# Side-chain edits in a minibinder against ArcR

ArcR is a probable helix-turn-helix transcriptional regulator from the archaeon Halobacterium salinarum. The site considered here consisted mainly of a long helix, together with a neighbouring helix end, loops and a short stretch of strand.

Target sequence: MDPEAANNGEPRRITSVLNAVEIIDAIKEHRGITLQELTTELDLTKATIHTYMATLRQVGIVEQDGDGTYQLGDWFVPVSNYARNSTDLYRLGREEIDKLATQTRHTAHLVTESDGRQIVLYESMGEESVTTEYHLRMRETPRKLHTSAAGKSILAFLPEGRRETLISEIEFGTESSTPIGSPDALREQLATVRDQGYAINDEEEIHGIRSIGAPIRGRTEDVAGAVSVTAPKTRLQNAEFAGEVPALVMEAANIIEVRLETA

Starting binder, 119 residues: SDPETLQEIVELFKEALELMEEAAELYEKGDLESVMRLVREMLRLQYRMQRLVHRLIEDSGNPELVRTAQDLIRLMAQIARLLVRLVRLYEKGDIEEVRELAEKMKELADKMEKLVERL

Predicted starting complex, target first:
Amino acid sequence: MDPEAANNGEPRRITSVLNAVEIIDAIKEHRGITLQELTTELDLTKATIHTYMATLRQVGIVEQDGDGTYQLGDWFVPVSNYARNSTDLYRLGREEIDKLATQTRHTAHLVTESDGRQIVLYESMGEESVTTEYHLRMRETPRKLHTSAAGKSILAFLPEGRRETLISEIEFGTESSTPIGSPDALREQLATVRDQGYAINDEEEIHGIRSIGAPIRGRTEDVAGAVSVTAPKTRLQNAEFAGEVPALVMEAANIIEVRLETA
Amino acid sequence: SDPETLQEIVELFKEALELMEEAAELYEKGDLESVMRLVREMLRLQYRMQRLVHRLIEDSGNPELVRTAQDLIRLMAQIARLLVRLVRLYEKGDIEEVRELAEKMKELADKMEKLVERL
Repeated sequence: MDPEAANNGEPRRITSVLNAVEIIDAIKEHRGITLQELTTELDLTKATIHTYMATLRQVGIVEQDGDGTYQLGDWFVPVSNYARNSTDLYRLGREEIDKLATQTRHTAHLVTESDGRQIVLYESMGEESVTTEYHLRMRETPRKLHTSAAGKSILAFLPEGRRETLISEIEFGTESSTPIGSPDALREQLATVRDQGYAINDEEEIHGIRSIGAPIRGRTEDVAGAVSVTAPKTRLQNAEFAGEVPALVMEAANIIEVRLETA
Repeated sequence: SDPETLQEIVELFKEALELMEEAAELYEKGDLESVMRLVREMLRLQYRMQRLVHRLIEDSGNPELVRTAQDLIRLMAQIARLLVRLVRLYEKGDIEEVRELAEKMKELADKMEKLVERL
């Protein structure tokens, strides 16, 4: 298969750009990677990968440690800050996330969606927040929408055609990243979310962790993102989880929605 | 249309007051499971109110009506939170704290009435 071959007058895809992106992804996935490991991962020759790495180092996208391990360079820090800070969702939502974290005393998130995956735009820690491996994973790895309360809130309010496409891409069963066993079980949960206005994650993603999420809807039937609160089950008791936190999360999401629609 | 949306808001307010009265009665009986059921119903009313705010924006976008409706949503969320706090306090038996929260509930109901009059 020749991926660079043009078909039907479509623009030619530049394989070297795609390969550079795959290298960047591999570095992030492995939290640093050696040249030898890249040759195993990418099905490219060592010489070819070396040429890519030389170029990526020249522009500052990649750096090399003293032991020969490649890391992502600082080039990404200002670029990611610019990209995040440029969004209306972040600018109009971050203050509400700070208030939500204070009110609930737990960790609050502002989440957006890109290509069917959730991305954390902002995190605020309340007084009783507990740092977990969950928080680290949420910041670094875009995850499919069905795996969290924030993500289920987004998924539930996406246009039906897009929602069904994303559901069709989920692998259900014992090897799934979620206890949801089938597409129909997920659809039933999402219907409940649409009916009540918020989503629940009760130890579904990580044992001992609970969360509540609500969608930030766009002007039509689309969705801009979500708000969520996450805490250990021992810190977020049943009454708060069932009543108090949903009220606060939905309120915060509504304030952000109105700001987006009236800006 | 704004008149239709405002009428729905008034009906939701009446439903919220009825839920608050029922919750108070059930709380005095110690039927906390039923109080939490009414908390979930209050959450559904809050959600319905939030959808009505978006209709106000789409229709006229009148800033005063939108702000007033958002204030109502804030009060409804406070009611849900107070009911949850009351449920937690029942087992502690702190009569003074329960009385304080009951006074806050009455204050919230009064504030909601004043806001509805402005619609």

All structures and changes in binding were predicted by computer, and none was measured experimentally.

The starting binder met the site with its second and third helices. Its Leu43 lay against target Tyr198, Pro246, Ala247 and Met250, while its Ile57 reached Val258, Glu261 and Thr262 farther along the long helix. Each variant was made from, and compared with, the best design so far, called the incumbent.

## Arg74→Gln

With Arg74→Gln, the binder was predicted to bind far more weakly. Arg74, on binder helix 3, had rested against target Glu251, and the variant could not be placed reliably on the target. Glutamine is shorter and neutral, so a favourable charge pairing may have been lost. The starting design remained the incumbent.

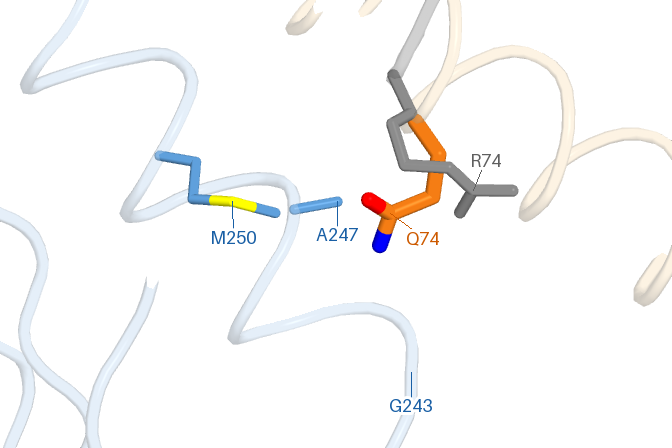
Arg74→Gln, with the old binder laid onto the new pose, showing the old side chain in gray, the new one in orange and target Gly243, Ala247 and Met250 in blue. Each close-up shows one of several predicted models, with close polar atoms joined by dashes; the description keeps to bonds found in a majority of the models.

## Gln50→Lys

Gln50→Lys left predicted binding about the same. On binder helix 2, glutamine had touched target Met250 and Asn254. Lysine kept the Asn254 contact, formed a salt bridge with Glu257 and donated a hydrogen bond to the Pro215 backbone. Elsewhere, binder Arg74 gained a salt bridge to target Glu251, while binder Leu43 lost contact with Tyr198. The new interactions brought no net advantage, and the edit was dropped.

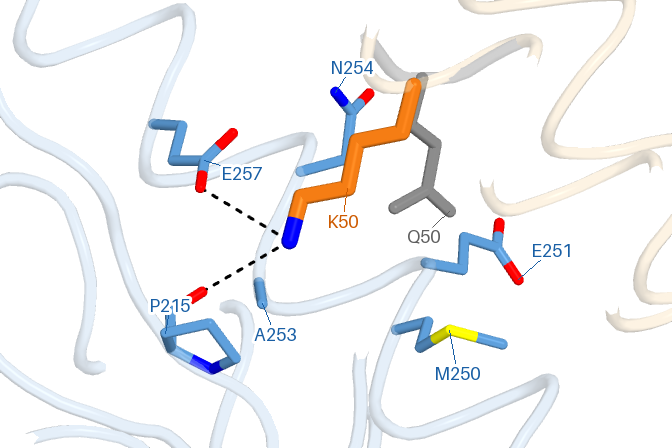
Gln50→Lys beside target Pro215, Met250, Glu251, Ala253, Asn254 and Glu257.

## Tyr47→Asn

The predicted effect of Tyr47→Asn was neutral. The helix 2 tyrosine had lain across target Asp195, Gln196 and Gly197, hydrogen-bonding to the Arg194 backbone. Asparagine retained that bond and added others to the Asp195 backbone and Arg217, although binder His54 lost its bond to target Glu261. Polar contacts may have compensated for the missing ring. The incumbent kept its tyrosine.

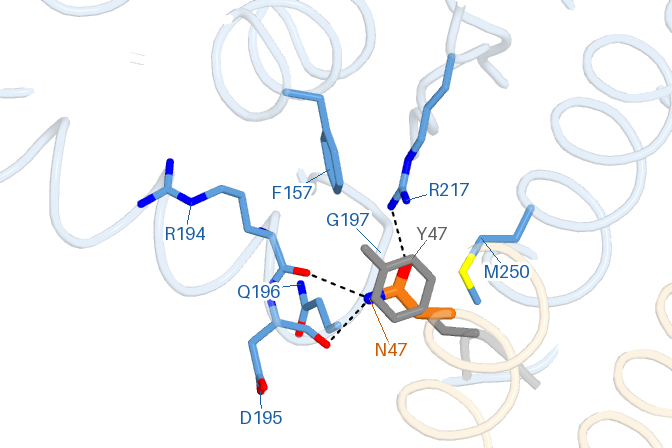
Tyr47→Asn with target Phe157, Arg194, Asp195, Gln196, Gly197, Arg217 and Met250.

## Arg74→Phe

The Arg74→Phe variant underperformed severely in silico and was discarded. No dependable bound arrangement emerged once the arginine beside target Glu251 was gone. Since a polar amide and a bulky ring both failed here, the position probably needed arginine's charge, its reach, or both.

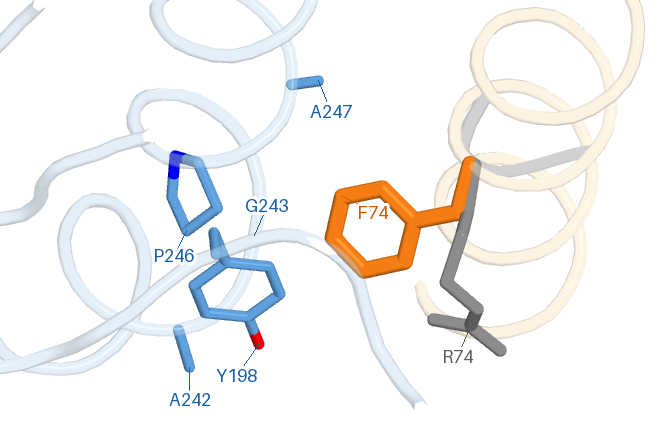
Arg74→Phe, with the old binder laid onto the new pose and target Tyr198, Ala242, Gly243, Pro246 and Ala247 drawn.

## Gln50→Arg

Gln50→Arg was predicted to tighten binding, and this variant became the incumbent. Arginine kept glutamine's contact with target Asn254 and added a salt bridge to Glu257 and a hydrogen bond to the Pro215 backbone. It gave up target Met250, which binder Gln46 now touched.

Lysine had found the same partners without a gain, so those contacts alone did not explain the difference. Arginine's broad, flat guanidinium group may have spanned the acid and the backbone with better geometry.

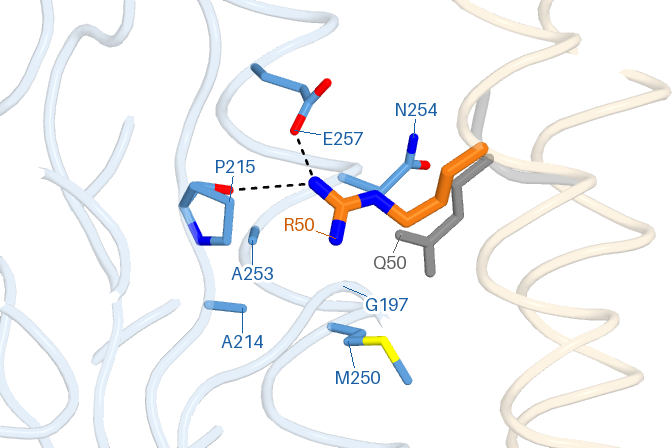
Gln50→Arg among target Gly197, Ala214, Pro215, Met250, Ala253, Asn254 and Glu257.

## His54→Lys + Arg88→His

Together, His54→Lys + Arg88→His made no appreciable difference to predicted binding. On binder helix 2, His54 had hydrogen-bonded to target Glu261 and the Thr220 backbone; lysine instead formed a salt bridge with Glu261 and bonded to the Gly218 backbone. On helix 3, Arg88's salt bridge to target Glu240 gave way to a histidine contact with Ala239. A gain may have cancelled a loss, but neither edit was tested alone. Neither was kept.

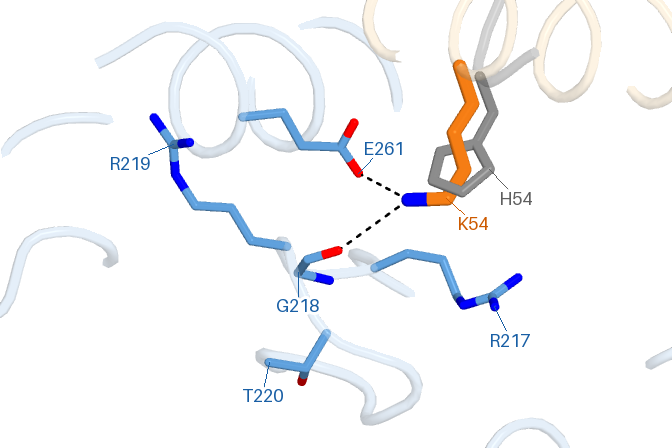
His54→Lys near target Arg217, Gly218, Arg219, Thr220 and Glu261.

## Gln70→Met

Gln70→Met had a negative predicted effect. The helix 3 glutamine had touched only target Val258, whereas methionine also reached Asn254 and Ile255. However, binder Arg50 lost its hydrogen bond to target Pro215, and binder Arg88 lost its salt bridge to Glu240. Accommodating methionine may have shifted the binder enough to outweigh the extra local packing, so the incumbent retained Gln70.

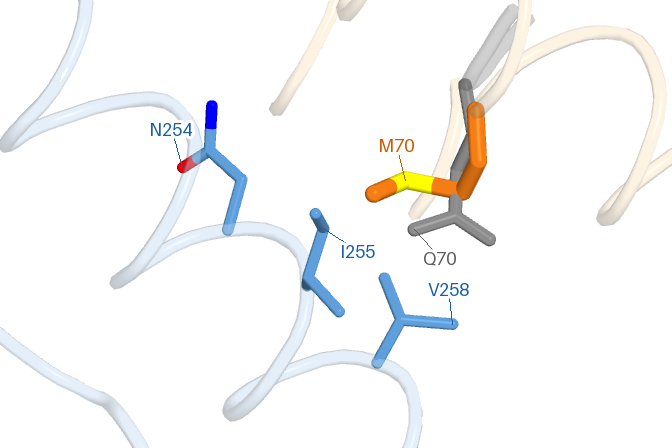
Gln70→Met against target Asn254, Ile255 and Val258.

## Arg44→Lys + Tyr47→Phe

The variant carrying Arg44→Lys + Tyr47→Phe roughly matched the incumbent in silico. At position 44 on binder helix 2, lysine preserved the salt bridge to target Asp195 and also touched Gln196. Phenylalanine, lacking tyrosine's hydroxyl, lost the bond to the target's Arg194 backbone, but stayed against Gln196 and Gly197 and reached Phe157. These conservative replacements appeared tolerable as a pair, though they were not carried forward.

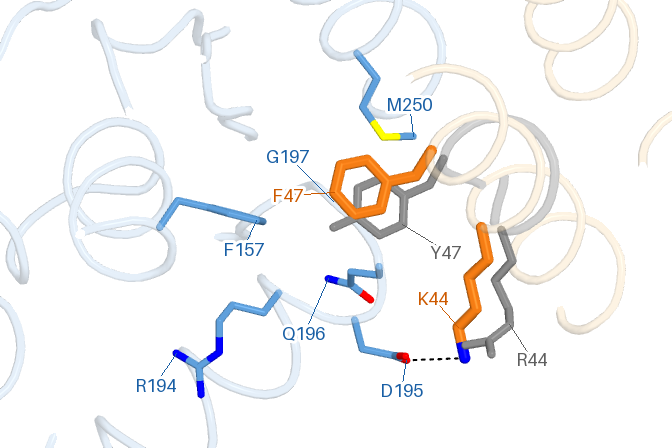
Arg44→Lys + Tyr47→Phe with target Phe157, Arg194, Asp195, Gln196, Gly197 and Met250.

## Arg44→Glu

Predicted binding became much weaker with Arg44→Glu. Binder Arg44 had paired with target Asp195, and the variant yielded no trustworthy complex. Reversing the charge probably set acid against acid, an inference consistent with the earlier tolerance of lysine. Arg44 stayed.

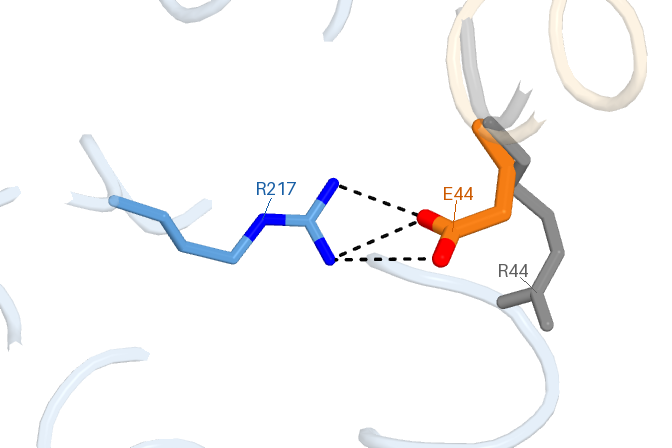
Arg44→Glu, with the old binder laid onto the new pose and target Arg217 drawn.

## Tyr47→Trp + His54→Arg

Tyr47→Trp + His54→Arg outperformed the incumbent in silico, and both edits joined Arg50 in the new incumbent. Tryptophan kept tyrosine's contacts with target Gln196 and Gly197 and its bond to the Arg194 backbone, while reaching Phe157 and bonding to the Asp195 backbone. Its indole offers a wide aromatic face along with a hydrogen-bond donor.

At binder position 54, arginine replaced histidine's hydrogen bonds with salt bridges to target Glu257 and Glu261 and a bond to the Gly218 backbone. It also brought a positive charge close to target Arg217, a possible cost. The gain could not be assigned to either edit alone.

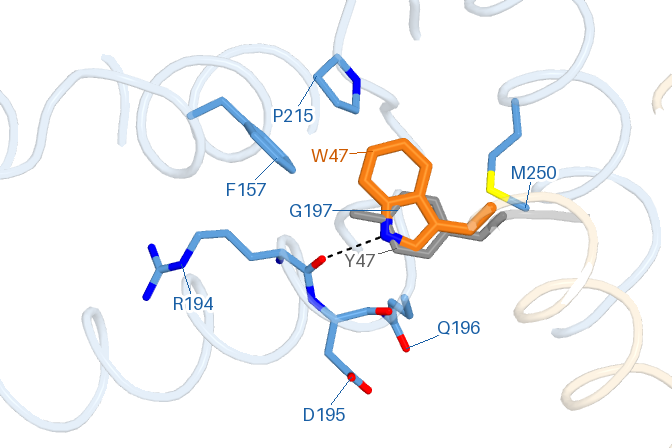
Tyr47→Trp among target Phe157, Arg194, Asp195, Gln196, Gly197, Pro215 and Met250.

## Gln46→Met + Arg51→Asp

For Gln46→Met + Arg51→Asp, the predicted effect was positive, and the variant took over as incumbent. Both positions lay on binder helix 2. Gln46 had touched target Met250, and methionine extended the contact to Ala247, matching a nonpolar patch with a nonpolar side chain. Arg51 had only grazed target Arg194, whereas aspartate formed a salt bridge with Arg217.

That acid may have eased the crowding of positive charge around target Arg217, although its contribution was not separated from methionine's. The pair came out ahead even though binder Arg54 lost its bridge to target Glu257 and binder Trp47 lost its bond to Asp195.

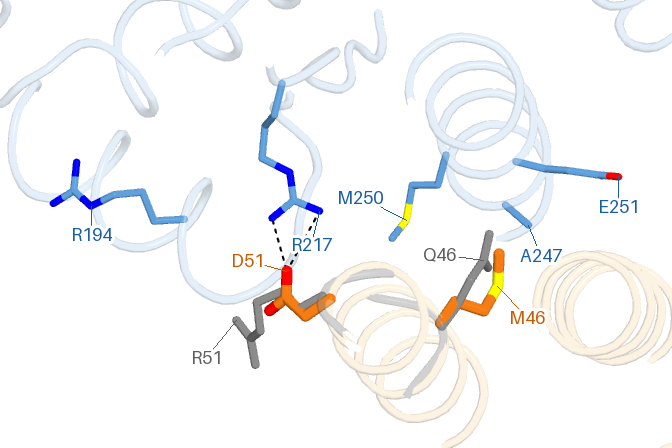
Gln46→Met + Arg51→Asp with target Arg194, Arg217, Ala247, Met250 and Glu251.

## Val39→Asn

Val39→Asn was predicted to bind about as tightly as the incumbent. The helix 2 valine had sat against target Gly243, and asparagine kept that contact while hydrogen-bonding to the glycine's backbone. Meanwhile, binder Arg44 lost its bridge to target Asp195. That loss, or the cost of stripping water from an amide, may have offset the new bond. The edit was not adopted.

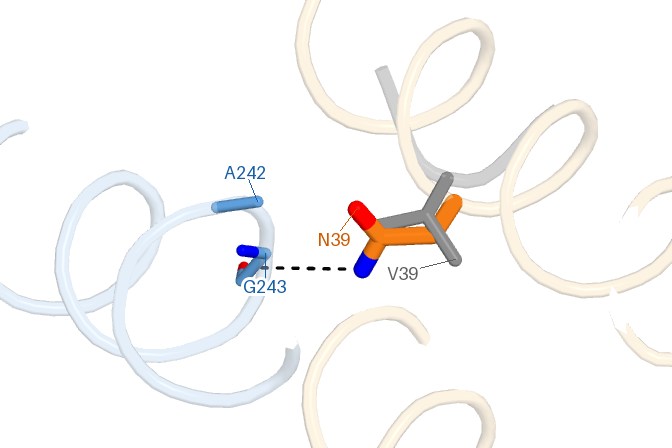
Val39→Asn beside target Ala242 and Gly243.

## Arg40→Ile + Val84→Asn

Arg40→Ile + Val84→Asn had a strongly negative predicted effect, and the incumbent stood. Arg40, on binder helix 2, had made only glancing contact with target Tyr198 and Ala242, while Val84, on helix 3, had nestled against Ala239, Gly243 and Glu244. The variant's placement was too uncertain to interpret. A polar group in valine's close-packed position was a plausible cause, but the loss of arginine's charge near an acidic target could also have mattered.

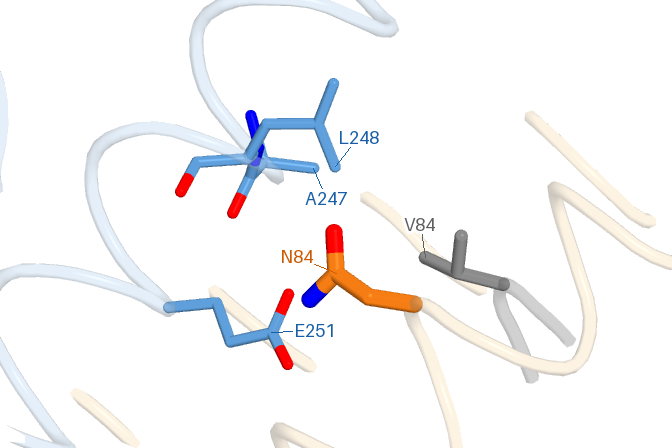
Val84→Asn, with the old binder laid onto the new pose and target Ala247, Leu248 and Glu251 drawn.

## Val39→Thr

Computed binding was essentially unchanged by Val39→Thr. Threonine, similar to valine in shape but more polar, only brushed target Gly243, and binder Arg44 again lost its bridge to Asp195. Taken with the asparagine result, this suggested that position 39 was permissive and that the bridge itself was dispensable while Arg44 remained. Valine was retained.

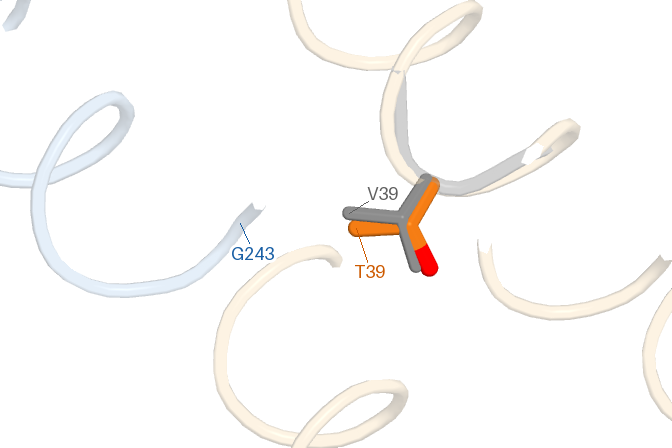
Val39→Thr next to target Gly243.

## The final design

The best design carried Gln46→Met + Tyr47→Trp + Gln50→Arg + Arg51→Asp + His54→Arg, all on helix 2. It was predicted to bind far more tightly than the start, and its interface was modelled with confidence.

Final sequence: SDPETLQEIVELFKEALELMEEAAELYEKGDLESVMRLVREMLRLMWRMRDLVRRLIEDSGNPELVRTAQDLIRLMAQIARLLVRLVRLYEKGDIEEVRELAEKMKELADKMEKLVERL

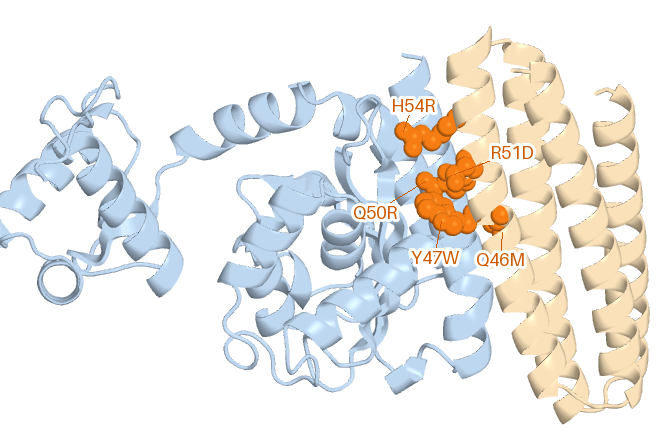
The whole final complex, with the target in pale blue, the binder in pale orange and the side chains that differ from the start as orange spheres.

## What ArcR wanted from a binder

The predictions favoured a nonpolar centre bordered by matched charges. Binder Leu43 and Met46 covered target Ala247 and Met250, with binder Val84 and Ile57 packing toward opposite ends of the long helix. Around them, the preferred arrangement placed binder arginines at 50 facing target Glu257, at 54 facing Glu261 and at 74 facing Glu251, plus a positive residue at 44 near Asp195. Target Arg217 was met by an acid, binder Asp51, favoured in combination with Met46. Binder position 47 accepted several side chains, with tryptophan doing best when accompanied by Arg54, and position 39 tolerated small polar ones.

The predictions argued against neutral replacements for binder Arg74, an acid at 44, methionine at 70, and isoleucine at 40 combined with asparagine at 84. They also favoured judging each edit across the whole interface, because a new local contact often came with a loss elsewhere.